# Reading a minibinder's interface, mutant by mutant

The target is the Type IV pili methyl-accepting chemotaxis transducer N-terminal domain-containing protein.

Target sequence: MRYTSFLASVFLTGAFLSAHGALHAQSLFEDTNERSIIQNTGVANRLTVAQVLLSLTQVMPAAACHLHNQVNTDDAIDFLGTSERQVDELLDVLLQGDIFWGVETPETRRKTIAEIEELRAAWTPVQQAARQLLDAPTDQEAAFILTRSGDELRERTYQLVTTLDAEYSSSAEILARDVMFIQLSGRLVTLNQQMALQACLLWSEGMDQTIAEDLKRTIQAYSGSLNALTNGLPQMSILPPQTPGIADKLEEIGKIWMRNEPLLRLVAADEEISEQQRFELYYNLIDEKVVLLDLLYIYQDHSKLAH

Starting binder sequence: MKLSRELKKAARKVVRKAKETSKSNVVDKVEEGLDKVLEKHPDEADDPEVAEGIFRYAMVLYRG

Modelled complex:
């Protein structure tokens, strides 16, 4: 039994729906009609990669803070290492294309290329600090650099995301509503890890009214965006879930959020939570991140359905 | 999908090991690792939705 039915458009694994189904899906790009040669450049995938890259600006410092405080270090080490390697990979995907990610063409806009390379340069010292912390998890200077980097890197990466959205959102390959679904689901991934960072900073540095207010705003933004996707928001032209699969994923996310939100609000209110609750919060925020990324990929794939 | 905490923890370890291999081998490495995890959890592995769910969880986790 093979797990390729969902992934056949990207993963050529030889496993599947059936052996004939995977070969048939692959042959869609072997159709030599003029439309198939010109059309699919992976616009949805490119916008999705940009959202994943934006989330890494929060994944990396959140992981560094949890290592610094010795909270759930197994996950913290894993995600610090992952995010450090993935930044360059995703920047290369946006620049050159990549079959694994489904981005079919290189970037050609000079402004966008320059923003990618400027962002790569901004990441370099932070990635070096990540390697230092992975080699010596008690390195205080490396942890400090990492935990202070998130805001600047988020702002710079958001600029690139905005440039890419403007460049690709009017493409005939994608509907405006599907760009919005990719943006909102990607935003949830970023906010999820931003809350992980903000909570960790509050218990590591003591009560800081600015960080506490930021956490309250992040919780509210997350809840508002999740509600808009779950129930629709007609005044913003946000449709309720278009498939049972999307609705089920949003319900799963909501159940995890019901567990995480109360703890996050305690932290934002300067209430101590136990070491076990700190471990559980980061663990469950990562668990929620995985479900949110799955939702993002579901919206990416849904955007490709012809209607 | 409702994966137990133990299965999720095991899947995270499988993915960490798979990240040490080339992209062309990652699917096979994840499948191999998850098969071993499911052998150690036969009561949960009897549910075919669990087997599909843990693979999807792992591949999403790998991608980021």
């Amino acid at each position: 039994m093979r797990y390729t039915s969902f992934l056949a458009s990207v993963f050529l694994t030889g496993a599947f729906l059936s052996a004939h189904g995977a070969l048939h899906a692959q042959s869609l790009f072997e159709d030599t009609n003029e439309r198939s040669i010109i059309q699919n450049t992976g616009v949805a995938n490119r916008l999705t990669v940009a959202q994943v890259l934006l989330s890494l600006t929060q994944v990396m410092p959140a992981a560094a803070c949890h290592l610094h405080n010795q909270v759930n270090t197994d996950d913290a080490i894993d995600f610090l290492g992952t995010s450090e390697r993935q930044v360059d990979e995703l920047l290369d995907v946006l620049l050159q294309g990549d079959i694994f990610w489904g981005v079919e063409t290189p970037e050609t806009r000079r402004k966008t290329i320059a923003e990618i390379e400027e962002l790569r340069a901004a990441w370099t010292p932070v990635q070096q600090a990540a390697r230092q912390l992975l080699d010596a998890p008690t390195d205080q200077e490396a942890a400090f650099i990492l935990t202070r980097s998130g805001d600047e890197l988020r702002e710079r990466t958001y600029q690139l995301v905005t440039t890419l959205d403007a460049e690709y959102s009017s493409s005939a390959e994608i509907l405006a509503r599907d760009v919005m679904f990719i943006q909102l689901s990607g935003r949830l991934v970023t906010l999820n890890q931003q809350m992980a960072l903000q909570a960790c900073l509050l218990w590591s540095e003591g009560m800081d009214q600015t960080i506490a207010e930021d956490l309250k705003r992040t919780i509210q933004a997350y809840s508002g965006s999740l509600n808009a996707l779950t129930n629709g928001l007609p005044q913003m032209s946000i449709l309720p879930p278009q498939t049972p699969g999307i609705a089920d994923k949003l319900e799963e996310i909501g159940k995890i959020w019901m567990r995480n939100e109360p703890l996050l609000r305690l932290v934002a209110a300067d209430e101590e939570i136990s070491e076990q609750q700190r471990f559980e919060l980061y663990y469950n925020l990562i668990d929620e991140k995985v479900v949110l990324l799955d939702l993002l990929y579901i919206y990416q794939d849904h955007s490709k359905l012809a209607h | 999908m409702k994966l137990s905490r133990e299965l999720k923890k095991a899947a995270r370890k499988v993915v960490r090991k798979a990240k040490e291999t080339s992209k062309s081998n990652v699917v096979d490495k994840v499948e191999e690792g998850l098969d071993k995890v499911l052998e150690k959890h036969p009561d949960e592995a009897d549910d075919p939705e669990v087997a599909e769910g843990i693979f999807r969880y792992a591949m999403v986790l790998y991608r980021g």

All structures and effects described here are computed predictions, and none comes from a binding measurement.

## 1. What does K19Y do in the binder's first helix?

Prediction: K19Y is predicted to stabilize the complex and is carried forward. Binder Lys19 touches only target Thr82. Tyrosine also reaches target Arg85 and Gln86 and makes a backbone hydrogen bond to Arg85. Its broad ring probably covers this helical surface better, although the binder also shifts position.

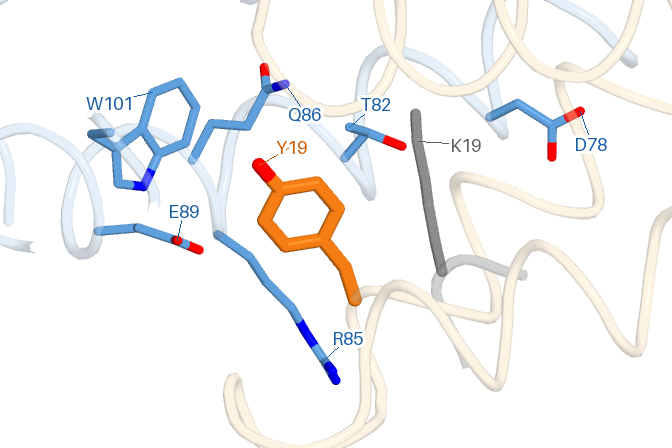
K19Y near target Thr82, Arg85 and Gln86, with the old side chain gray, the new one orange and target residues blue. Only one of the repeated predictions is pictured each time, with dashes for its possible hydrogen bonds; some don't hold up in repeat predictions, and the text doesn't count them.

## 2. How does R5Q, early in the first helix, fare?

Prediction: The change is predicted to destabilize the complex, so the binder keeps Arg5. Glutamine still lies against target Tyr283 and adds a backbone hydrogen bond there. Being neutral, however, it cannot replace arginine's salt bridge to target Glu280, which is the likely cost.

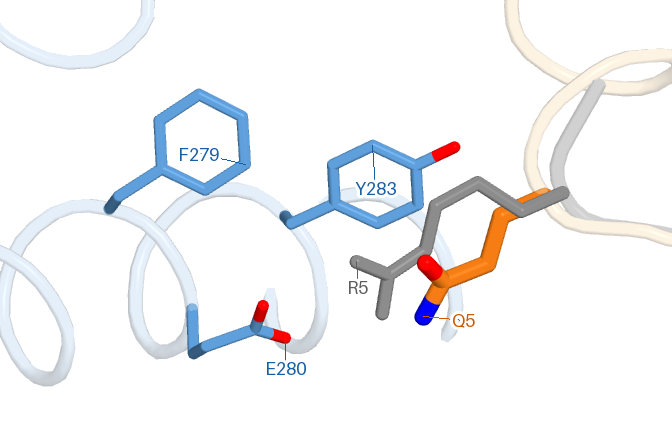
R5Q beside target Phe279, Glu280 and Tyr283.

## 3. What happens when K13R and R56H come together?

Prediction: The pair is predicted to stabilize the complex, and both changes join the best design so far. In the first helix, binder Arg13 rests against target Asp78, which lysine only grazes. In the fourth, binder His56 hydrogen-bonds to target Asp294, whereas arginine merely brushes target Leu7, Leu12 and Leu28. This mutant alone cannot divide the credit.

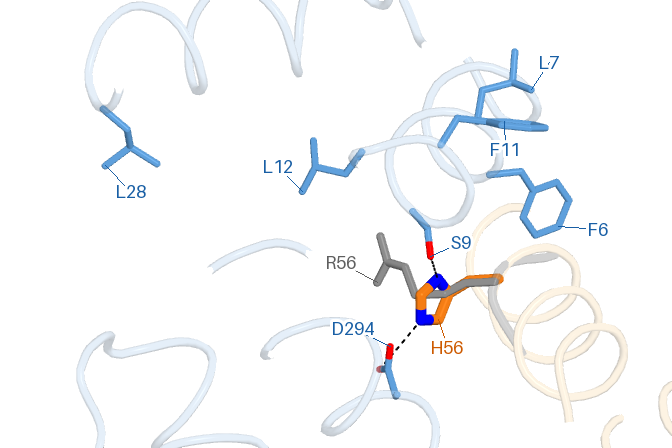
R56H with target Leu7, Leu12, Leu28 and Asp294.

## 4. What follows from H56R, which restores the arginine?

Prediction: Stability is expected to stay about the same, and His56 remains. Binder Arg56 loses the hydrogen bond to target Asp294 and finds no steady partner. That bond seems dispensable, which points to K13R as the main source of the preceding gain.

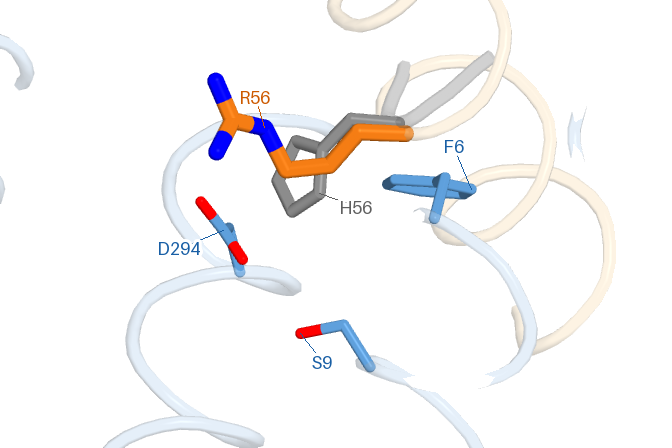
H56R near target Phe6, Ser9 and Asp294.

## 5. What follows from Y19K, which restores the lysine?

Prediction: This reversal is predicted to destabilize the complex and is dropped. Binder Lys19 still touches target Thr82 and hydrogen-bonds to Gln86, but gives up the ring's packing against Arg85 and Gln86. Broad coverage again appears to be what this patch favors.

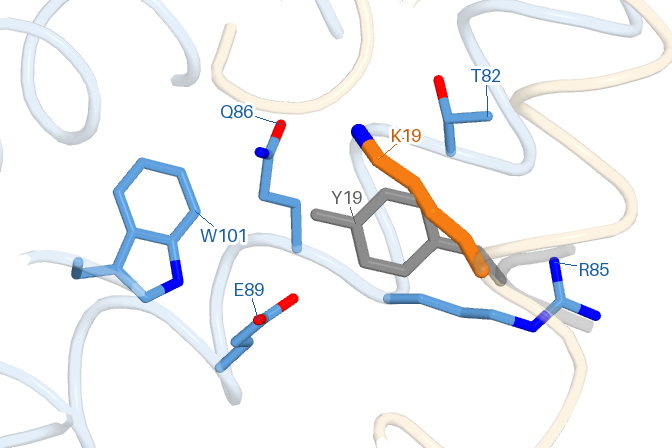
Y19K beside target Thr82, Arg85 and Gln86.

## 6. How does the complex respond to R16L in the first helix?

Prediction: Leucine is predicted to destabilize it, so Arg16 stays. Binder Arg16 lies along target Asp78 and Gly81 and forms a salt bridge with the aspartate. In a shifted pose, leucine meets target Gly81, Thr82 and Arg85 instead. Those contacts apparently fail to repay the lost charge pairing, even with new salt bridges from binder Lys23.

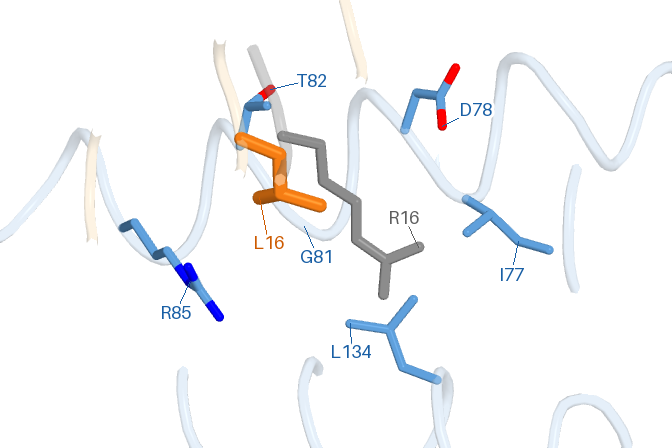
R16L among target Asp78, Gly81, Thr82 and Arg85.

## 7. What does V15Y do at the neighboring position?

Prediction: V15Y is predicted to destabilize the complex greatly and is discarded. Binder Val15 hardly reaches target Thr82, while tyrosine hydrogen-bonds to it and touches target Phe79. Yet the binder moves, and its Arg12 loses a salt bridge to target Asp287. The larger ring may win local contacts by displacing the helix.

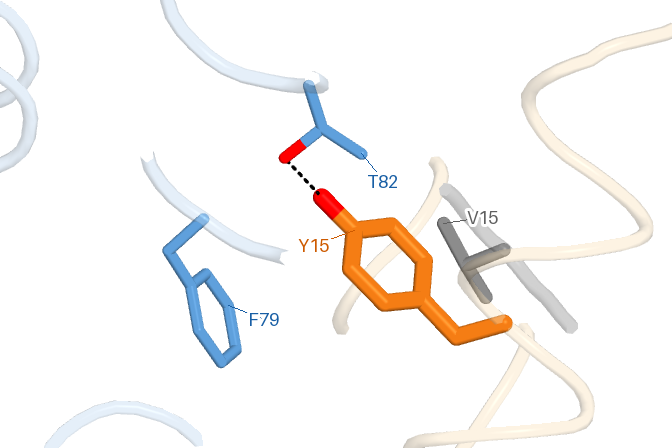
V15Y next to target Phe79 and Thr82.

## 8. What comes of combining R5Q with Y62F?

Prediction: Together they are predicted to destabilize the complex, and neither is kept. Binder Gln5 again lacks the salt bridge to target Glu280. In the fourth helix, binder Phe62 retains tyrosine's contacts with target Gln86 and Phe100 but loses Trp101. Since R5Q is unfavorable alone, it may explain the result.

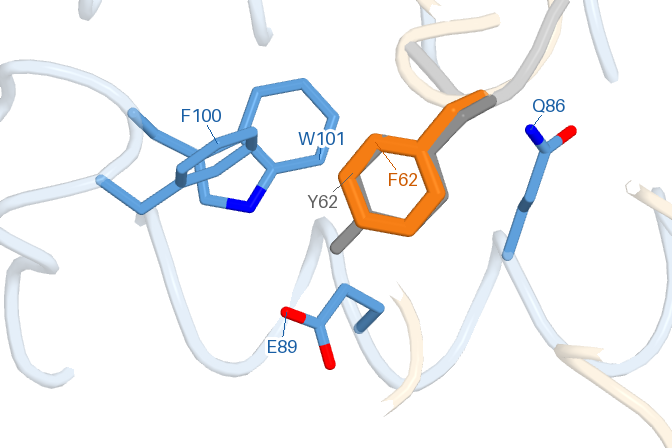
Y62F with target Gln86, Phe100 and Trp101.

## 9. How do H56R and M59E affect the fourth helix's fit?

Prediction: Little change in stability is predicted, leaving the best design so far as it is. Binder Arg56 replaces the hydrogen bond to target Asp294 with a salt bridge, while binder Glu59 loses methionine's nonpolar contact with target Phe100. The effects may cancel, or both may be small.

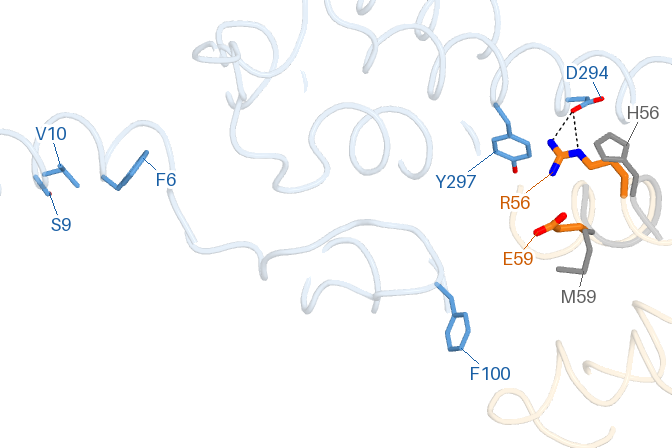
H56R and M59E near target Phe100, Asp294 and Tyr297.

## 10. What does R63V do near the binder's C-terminus?

Prediction: Valine is predicted to destabilize the complex, so the binder retains Arg63. Both residues touch target Trp101 and Tyr297 and make a backbone hydrogen bond to the latter, so local contacts do not explain the result. A shift in pose and the loss of binder Lys9's salt bridge to target Asp74 may contribute.

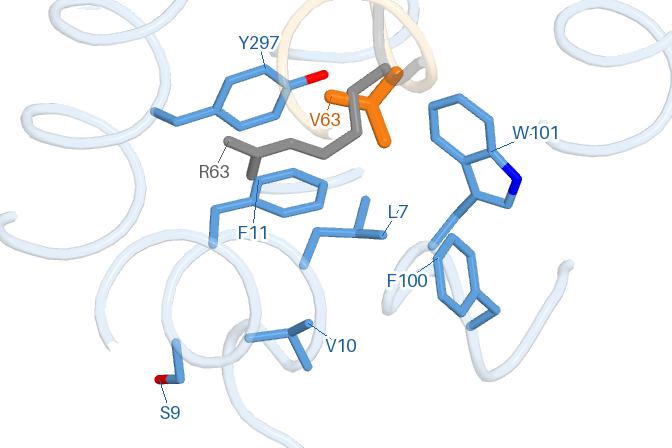
R63V beside target Phe100, Trp101 and Tyr297.

## 11. What is the effect of F55D with L61G?

Prediction: This mutant is predicted to destabilize the complex severely and is set aside. Binder Leu61, in the fourth helix, sits against target Phe79 and Val290, and glycine has no side chain to fill that hydrophobic space. Binder Phe55 only skims target Tyr3, and aspartate finds no lasting partner. Lost packing is a plausible cause, though either change could also disturb the binder's fold.

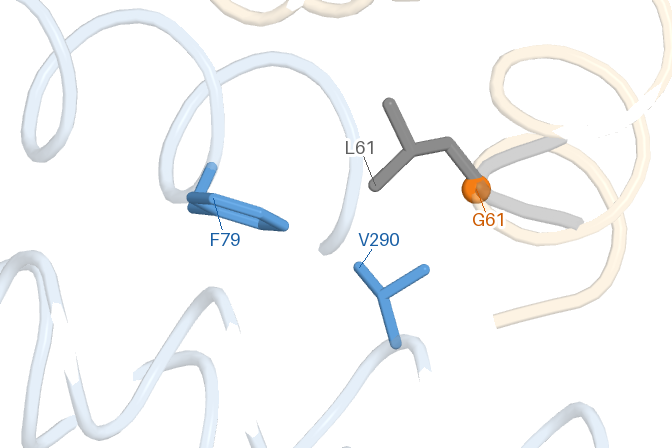
L61G with target Phe79 and Val290.

## 12. How does the pair K8L and V60A fare?

Prediction: The two are predicted to destabilize the complex sharply, and neither goes forward. Binder Leu8 cannot form lysine's salt bridge to target Asp287. Binder Ala60 scarcely reaches target Val290 and Leu293, against which valine nestles. A charge pair and a hydrophobic contact fade together, so their shares are unknown.

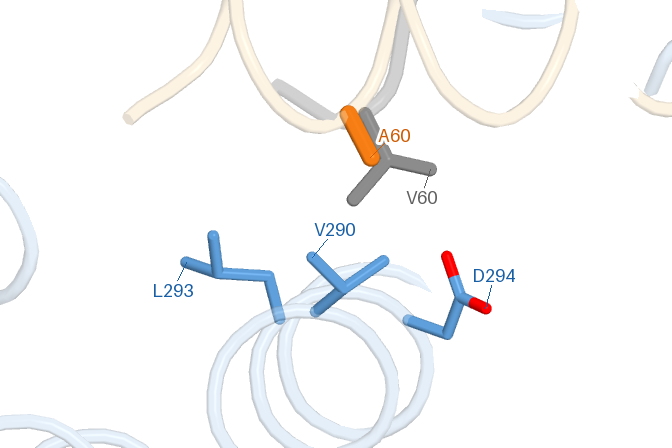
V60A near target Val290, Leu293 and Asp294.

## 13. What do V26R and V27L do in the second helix?

Prediction: They are predicted to stabilize the complex, making this the best design so far. Binder Val26 has no steady target contact, but arginine reaches target Glu89 to form a salt bridge. Binder Leu27 touches target Phe100, as valine does, and binder Lys23 gains salt bridges to target Glu89 and Asp98. Better charge matching may help, though neither change is tested alone.

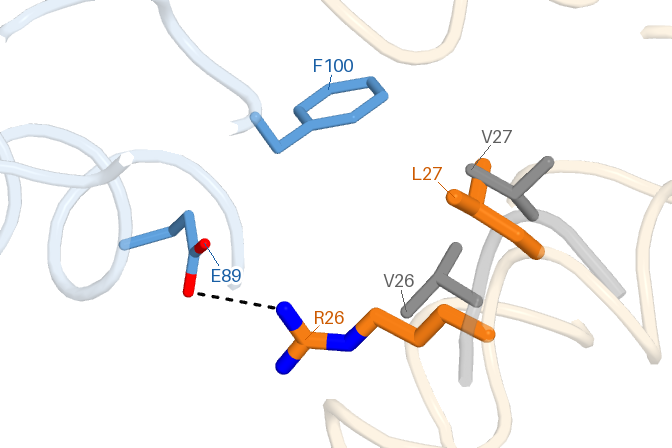
V26R and V27L beside target Glu89 and Phe100.

## 14. What happens when K40E accompanies Y62F?

Prediction: Predicted stability is essentially unchanged, and the pair is not adopted. Binder position 40, in the second helix, makes no steady target contact with either charge. Binder Phe62 preserves the contacts with target Gln86 and Phe100, suggesting that tyrosine's hydroxyl adds little.

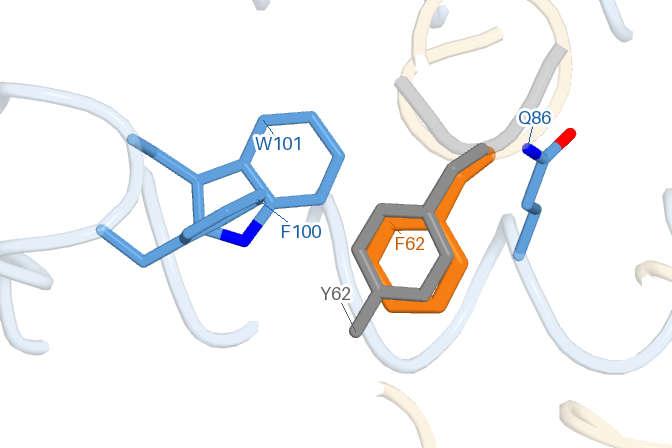
Y62F alongside target Gln86, Phe100 and Trp101.

## 15. How does the complex respond to K8R?

Prediction: The complex is predicted to be about as stable as before, so Lys8 stays. Either binder side chain forms a salt bridge from the first helix to target Asp287. Positive charge seems to matter more here than the group carrying it.

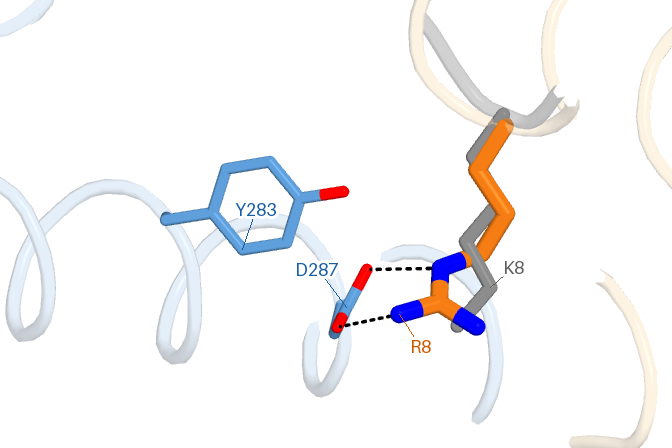
K8R near target Tyr283 and Asp287.

## 16. What comes of A10G with R12F in the first helix?

Prediction: These changes are predicted to destabilize the complex greatly and are not kept. Binder Arg12 pairs with target Asp75 and lies against Phe79 and Ile286, while binder Ala10 has no steady target partner. The mutant cannot be placed reliably, so its contacts are unknown. Phenylalanine removes a charge and glycine may loosen the helix; either could be responsible.

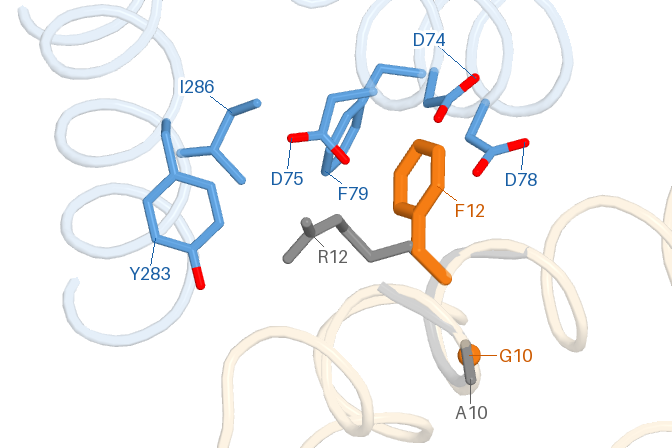
A10G and R12F laid onto the earlier design's pose, with target Asp75, Phe79 and Ile286.

## Which design comes out best overall?

The design from mutant 13 carries K13R, K19Y, V26R, V27L and R56H. Together these changes are predicted to stabilize the complex greatly relative to the start, and the interface is modelled with confidence.

Final binder sequence: MKLSRELKKAARRVVRKAYETSKSNRLDKVEEGLDKVLEKHPDEADDPEVAEGIFHYAMVLYRG

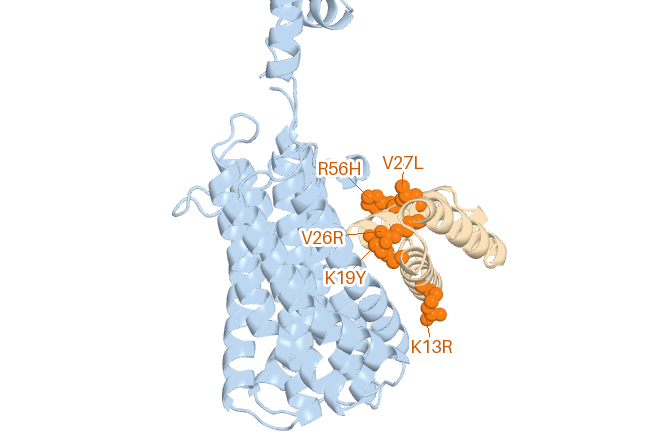
The whole final complex, with the target pale blue, the binder pale orange and side chains that differ from the start as orange spheres.

## What does this target want from a binder?

The predictions favor positive side chains facing the target's acidic residues. Binder Arg5 meets target Glu280, lysine or arginine at binder position 8 meets Asp287, and binder Lys9, Arg12, Arg13 and Arg16 line target Asp74, Asp75 and Asp78. Binder Lys23 and Arg26 extend this pattern to the target's Glu89 and Asp98 patch.

They also favor well-fitted rings and hydrophobic side chains. Binder Tyr19 spans target Thr82, Arg85 and Gln86, while binder Val60 and Leu61 cover target Val290, Leu293 and Phe79. Binder Leu27 and either tyrosine or phenylalanine at position 62 meet target Phe100. Binder position 56 accepts histidine or arginine.

The predictions argue against removing the binder's charge at position 5 or 16, or placing tyrosine at 15 or valine at 63. Shrinking position 60 or 61 and making 8 or 12 nonpolar also look risky, though that evidence comes only from paired changes.